Substitutions in a helical minibinder against quinol monooxygenase YgiN

The starting design was an 82-residue minibinder that laid its second helix across helices and strands of the quinol monooxygenase YgiN from Actinomycetes. All structures and binding outcomes here were computed, and none was checked by experiment.

Target sequence: MFAIAVRFDLPDEQAAAAFDELVAATVPEILAEEPGTLVYVPHRIVDEPLSRLFYETYADREAHRAHEARPGTAEFLRRVGELVSSVRVELLTPALAD

Starting binder: QTLVEMIREEPGIALVVRVDIQNEWRYQALDAQEAYEEAAAKTGSKEEIRELYQAYLAELARLREELEKAEAELDAIVRAAQ

Backbone model:
């Protein structure tokens, strides 16, 4: 299993609302079309109303690369890229041995 | 078509490129971590493990410098597209 955390920051409430609307339309498609994407959950960050944290798990590296290669992912990121002020990606491995 | 021209037409492309840069760096850092763990598992020598860990940390520092450079180059391109 392979985990990713993605933090997006939004510049204002209008951008955040537009971001949430786009995400609500996109996440069901990801889960329906990507069998190797096991968890894909956008979160609000407590005490940071203009930020979102995505917690994502993939079956393996190949599943994450398949998610990245899907044309819908690039389209989503291009649209999000006009809304957000910053992005930070963290790649996560288990801290305890398998 | 140049990356400046592409971003000028569609600013969201900058995010696609930034995520690609960060992902590539992360995969290289993961490769370095796995190489260290594999090598460390093959030895019982504490001194050799310490040396492997220091080499791993040096590789991470190098990769971070490359990431910072790549992101600074993208920032300059984004500024030029404005």
């Amino acid at each position: 299993m392979f985990a990713i955390a993605v933090r997006f920051d939004l510049p204002d409430e209008q951008a955040a609302a537009a971001f949430d609307e786009l995400v609500a339309a996109t996440v069901p498609e990801i889960l329906a079309e990507e069998p190797g994407t096991l968890v894909y959950v956008p979160h609000r960050i407590v005490d940071e109303p203009l930020s979102r944290l995505f917690y994502e798990t993939y079956a393996d590296r190949e599943a994450h690369r398949a998610h990245e290669a899907r044309p819908g992912t690039a389209e989503f990121l291009r649209r999000v890229g006009e809304l957000v002020s910053s992005v930070r990606v963290e790649l996560l491995t288990p801290a305890l041995a398998d | 078509q140049t990356l400046v021209e592409m971003i000028r037409e569609e600013p969201g492309i900058a995010l696609v490129v930034r995520v690609d840069i960060q992902n590539e760096w992360r995969y290289q850092a993961l490769d370095a971590q796995e190489a260290y763990e594999e090598a460390a598992a093959k030895t019982g020598s504490k001194e050799e493990i310490r040396e492997l860990y220091q080499a791993y940390l040096a590789e991470l520092a190098r990769l971070r410098e490359e990431l910072e450079k790549a992101e600074a180059e993208l920032d300059a391109i984004v500024r030029a597209a404005q």

At one end of that helix, binder L15, V16 and V19 covered a largely hydrophobic patch around target L77 and V87. In the middle, binder Q22 and R26 hydrogen bonded to the backbone of a target strand. Farther along, binder Y27 and L30 rested on target F2 and L91, while binder D31 and E34 formed salt bridges with target R61. Each round started from the best design so far, called the parent.

Round 1 tried P11N, which ranked worse than the parent. Binder P11, at the start of the second helix, had rested against target E82, whereas asparagine only grazed target G81. Binder E10 and I13 also lost their contacts with target R78, suggesting that the rigid proline helped position this corner.

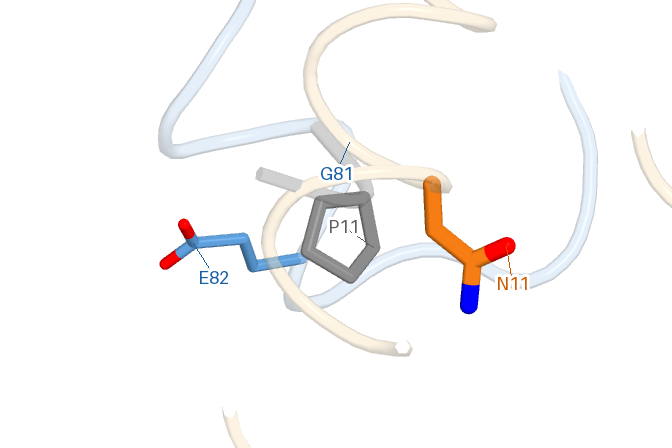
Binder P11N near target G81 and E82, with the old side chain in gray, the new one in orange and target residues in blue. Only one of the repeated predictions is pictured each time, with dashes for its possible hydrogen bonds; the text counts only contacts that most of the models share.

Round 2 combined V4E with L15N, and the pair ranked worse. Binder V4, in the first helix, had no stable target contact, but L15 had nestled among target L77, V80, G81, V84 and V87. The variant could not be placed reliably. Losing that hydrophobic packing was a plausible cause, although this round did not separate the substitutions.

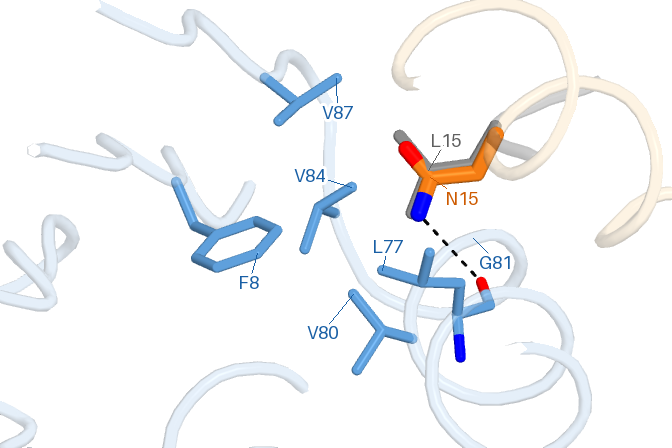
Binder L15N among target F8, L77, V80, V84 and V87.

In round 3, G12K with E34Q ranked far worse. Binder G12 had lightly touched target L77, R78, G81 and E82, and binder E34 had paired with target R61. No dependable binding arrangement emerged. Lysine may have crowded the target helix, and glutamine removed a complementary charge, but their shares of the damage were unknown.

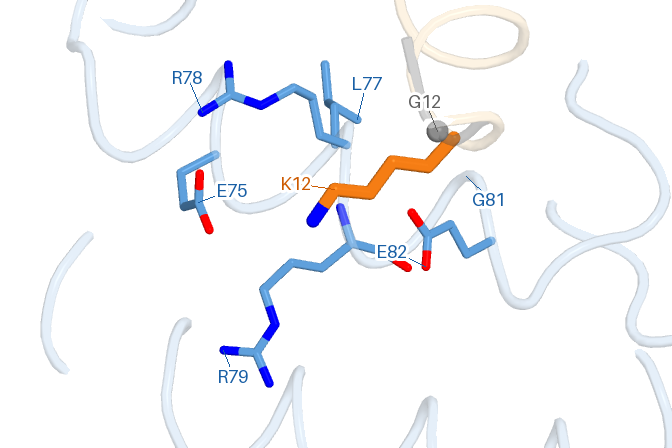
Binder G12K, overlaid on the parent's pose, beside target L77, R78, G81 and E82.

Round 4 tested L15N alone, and it ranked far worse, again without a reliable placement. Asparagine is close to leucine in size, so the likely problem was putting a polar amide against the greasy patch of target L77, V80, V84 and V87.

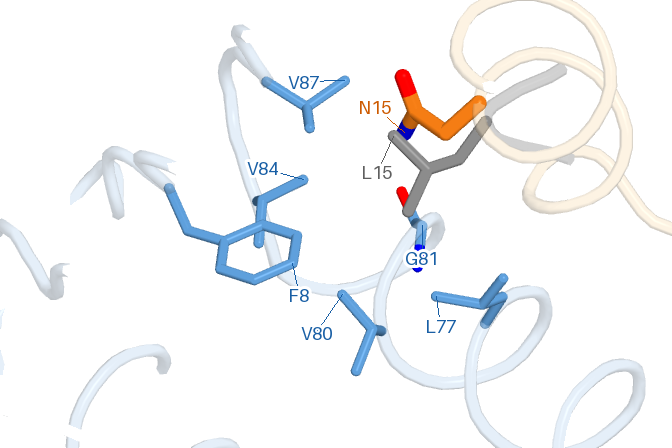
Binder L15N facing target L77, V80, G81, V84 and V87.

G12Q and Q22D came together in round 5 and ranked far worse. Binder Q22 had hydrogen bonded to the backbone of target V87 and V89, while the variant's position was uncertain. Aspartate is shorter and cannot donate hydrogen bonds as an amide does, and glutamine added bulk where binder G12 lay close to the target. Either could have hurt.

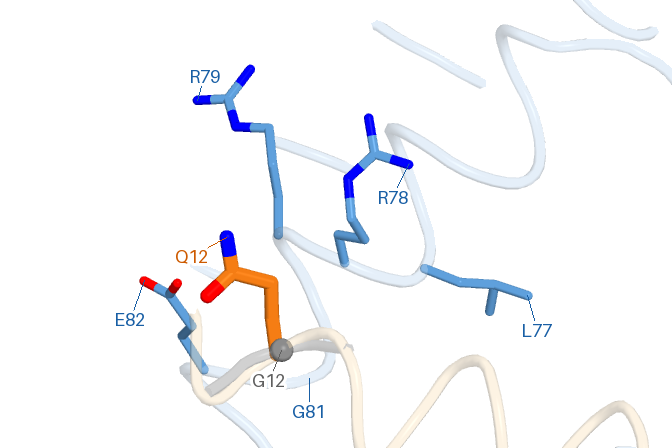
Binder G12Q, superimposed on the parent's pose, near target L77, R78, G81 and E82.

Round 6 made Q22R, which ranked worse. No trustworthy arrangement replaced the glutamine's bonds to target V87 and V89. Arginine can donate hydrogen bonds, but its length and its charge may have fitted poorly beside target R88.

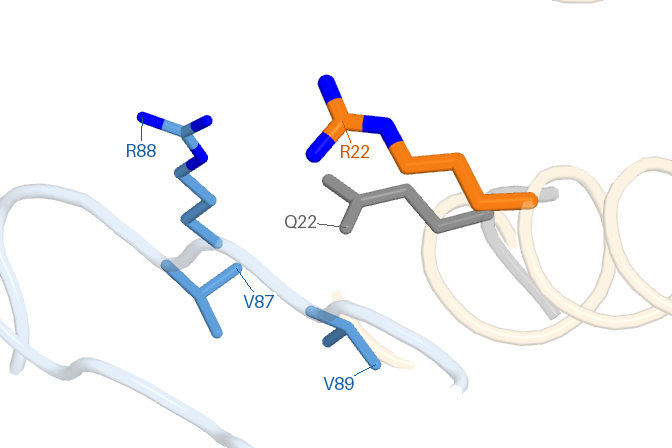
Binder Q22R alongside target V87, R88 and V89.

The ranking stayed about level with D20R and Q22M in round 7, so the parent was retained. Binder D20 had sat near the like-charged target E68, and arginine found no lasting partner. Methionine only brushed target V87 and V89, and binder L15, R18 and V19 lost some packing. Relief of charge repulsion might have offset those losses, though neither substitution was tested alone.

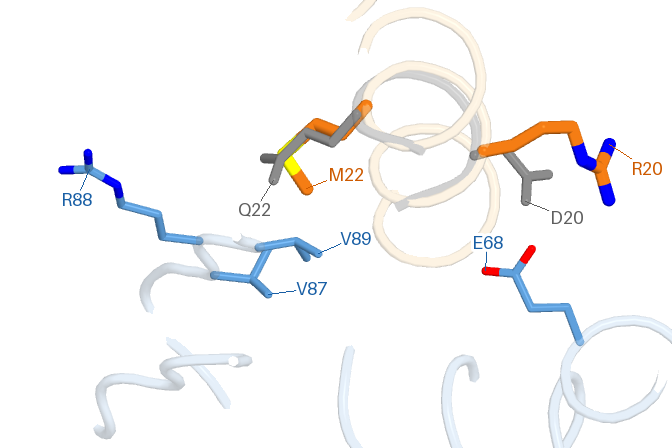
Binder Q22M and D20R with target E68, V87, R88 and V89.

Round 8 introduced Q33M and A58E, which ranked better and became the new parent. Binder Q33 had scarcely reached target T93, whereas the flexible, nonpolar methionine packed against it. Binder position 58, in the third helix, had no persistent contact before or after. The added packing was the visible explanation, but the gain belonged to the pair.

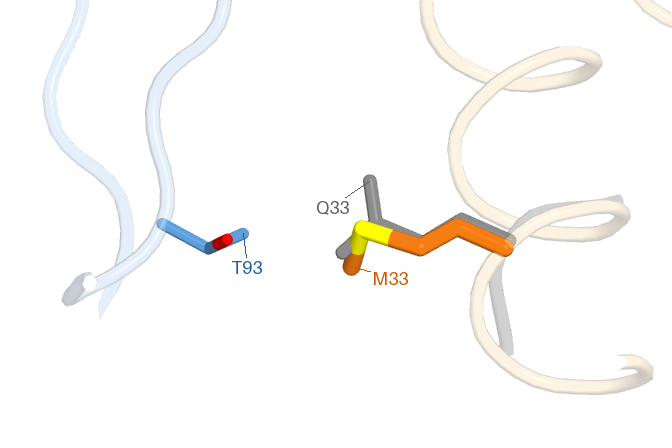
Binder Q33M next to target T93.

With Q22N in round 9, the design ranked worse. Asparagine kept the amide but, being one carbon shorter, apparently could not reach the backbone of target V87 and V89. Binder L15 also lost target V84, and binder R18 and V19 lost target V87.

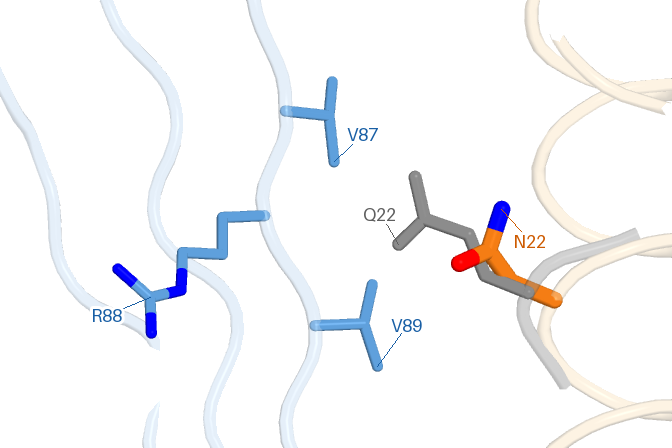
Binder Q22N opposite target V87, R88 and V89.

Round 10, L30K, ranked far worse. Binder L30 had packed against target F2 and L91, and the lysine variant could not be positioned with confidence. Burying a charge against those hydrophobic side chains was probably costly.

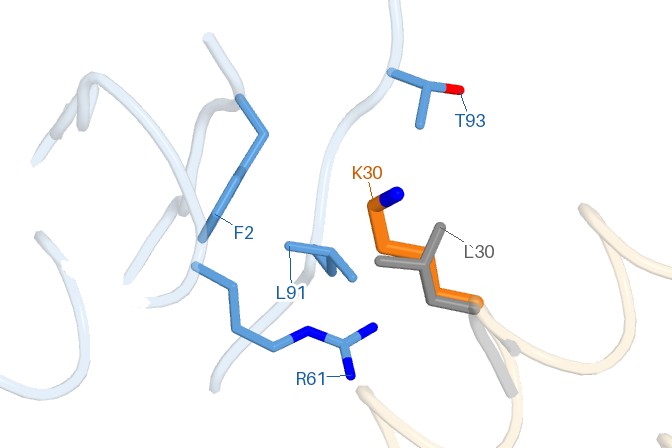
Binder L30K near target F2, R61, L91 and T93.

Round 11 paired R26A with K46E and ranked better, so both were carried forward. Binder R26 had made a backbone hydrogen bond to target V89 and a salt bridge to target E90, but also sat near the positive target R88. Alanine kept only the packing on target L91, while binder V19 gained contact with target L77. Binder position 46, in the third helix, had no stable contact in either form. Reduced repulsion may have outweighed the lost bonds, although neither substitution could be credited separately.

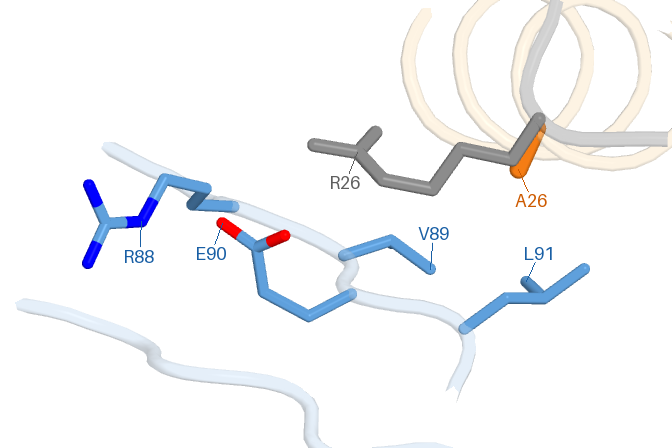
Binder R26A beside target R88, V89, E90 and L91.

N23Y ranked better in round 12 and joined the parent. Binder N23 had hydrogen bonded to target E68, whereas tyrosine packed against target I4, H64, E68, V89 and L91. The ring seemed to fill space between the target's helix and strands that asparagine had left open. Elsewhere, binder E10 lost its packing on target R78, and binder R64 came near target R88.

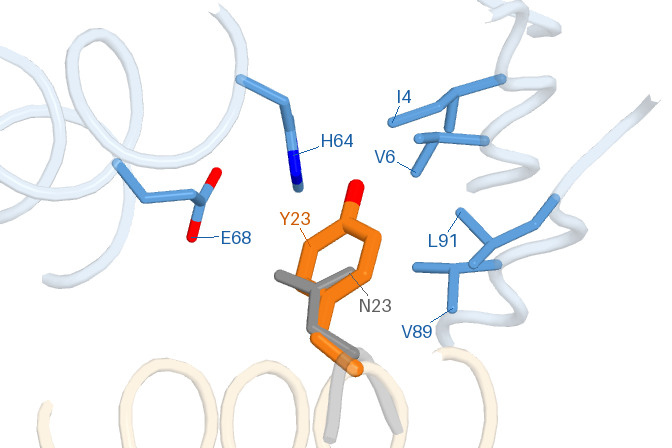
Binder N23Y among target I4, V6, H64, E68, V89 and L91.

Round 13 applied L15N to this newer parent, and it ranked far worse. This time asparagine was seen hydrogen bonding to the backbone of target G81 and V84, but the leucine's packing on target L77, V80 and V87 was gone. Binder P11 and Y23 also lost contacts. The new polar bonds apparently could not replace hydrophobic burial.

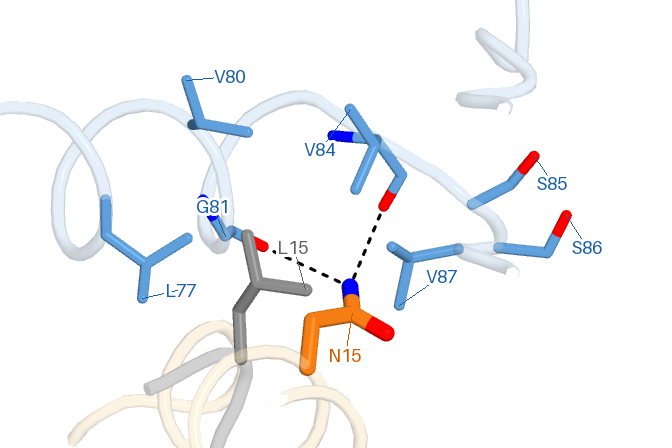
Binder L15N with target L77, V80, G81, V84 and V87.

R64E, in round 14, left the ranking essentially unchanged and was not kept. It removed the binder's third-helix positive charge near target R88, but glutamate made no steady contact. Binder W25 gained packing on R88, while binder Q22 lost its packing there and binder E71 lost its salt bridge, so the changes may have cancelled out.

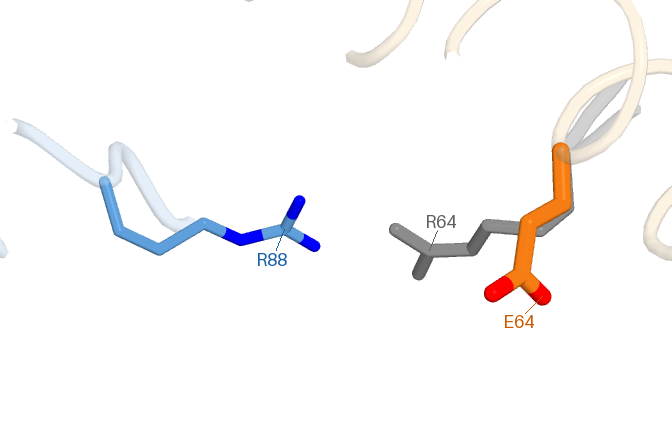
Binder R64E and target R88.

Round 15 brought M33Y and E71W, which together ranked far worse. Binder M33 had packed on target T93 and binder E71 had paired with target R88, and neither aromatic replacement held a contact. Binder L15, R18 and V19 also lost packing, and binder E10 came near the like-charged target E82. That hinted at a wider shift, which could not be assigned to either substitution.

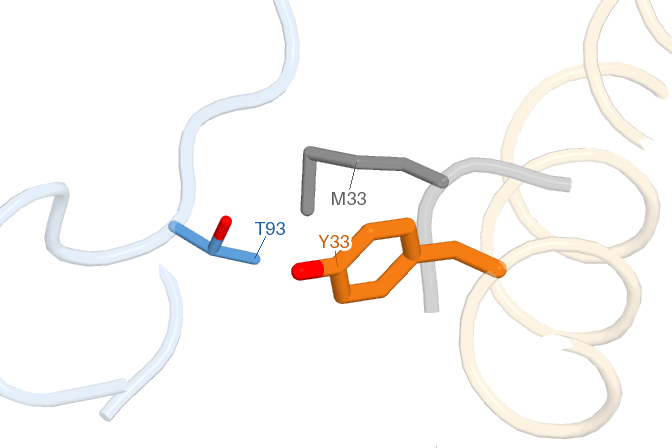
Binder M33Y near target T93.

In round 16, L30S ranked worse. Binder L30 had rested on target F2, R61 and L91, which the small, polar serine only skimmed. Binder W25 and Y27 gained contacts, but P11, V19 and Y23 each lost one. As with lysine, the result suggested a need for hydrophobic bulk here.

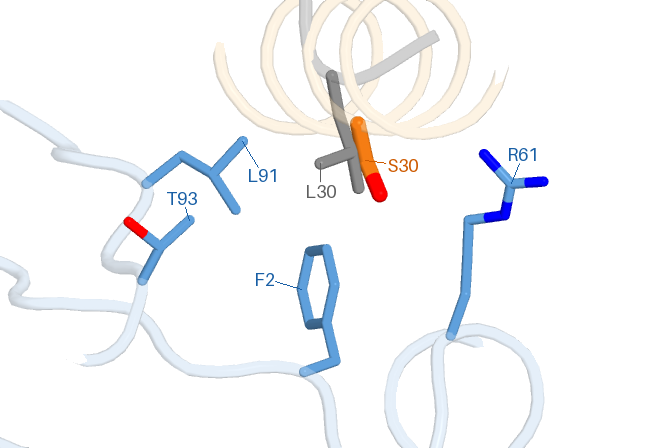
Binder L30S facing target F2, R61, L91 and T93.

The best design was therefore the one from round 12, carrying N23Y, R26A, Q33M, K46E and A58E. It ranked far better than the start, and its interface was predicted with confidence.

Final binder: QTLVEMIREEPGIALVVRVDIQYEWAYQALDAMEAYEEAAAKTGSEEEIRELYQAYLEELARLREELEKAEAELDAIVRAAQ

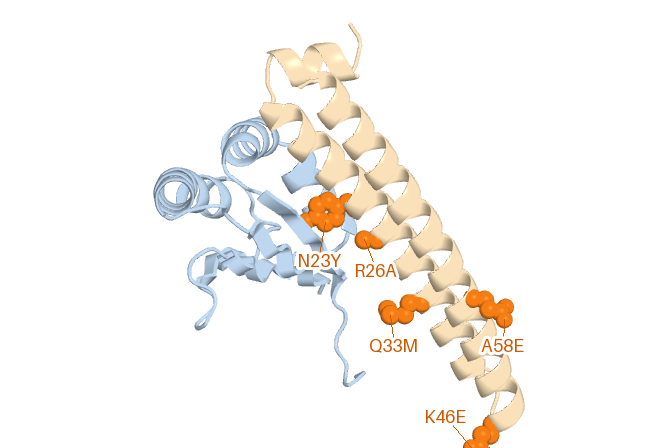
The final complex, with the target in pale blue, the binder in pale orange and side chains that differ from the start as orange spheres.

Against this target, the predictions favored a helix with hydrophobic anchors along its length: binder L15 on the patch around target L77 and V87, an aromatic Y23 between target H64 and the strands, and L30 on target F2 and L91. They also favored proline at binder position 11 and glutamine at 22, with the reach to bond to the target backbone. Methionine at 33 and alanine at 26 were favored too, though each arrived with a second substitution.

The best model retained binder G12, Y27 and salt bridges to target R61, R78 and R88, whose individual contributions were not isolated. The predictions argued against polar or charged side chains at the leucine anchors, against shortening Q22 or making it arginine and, less certainly, against bulk at binder position 12 or large aromatics at 33 and 71.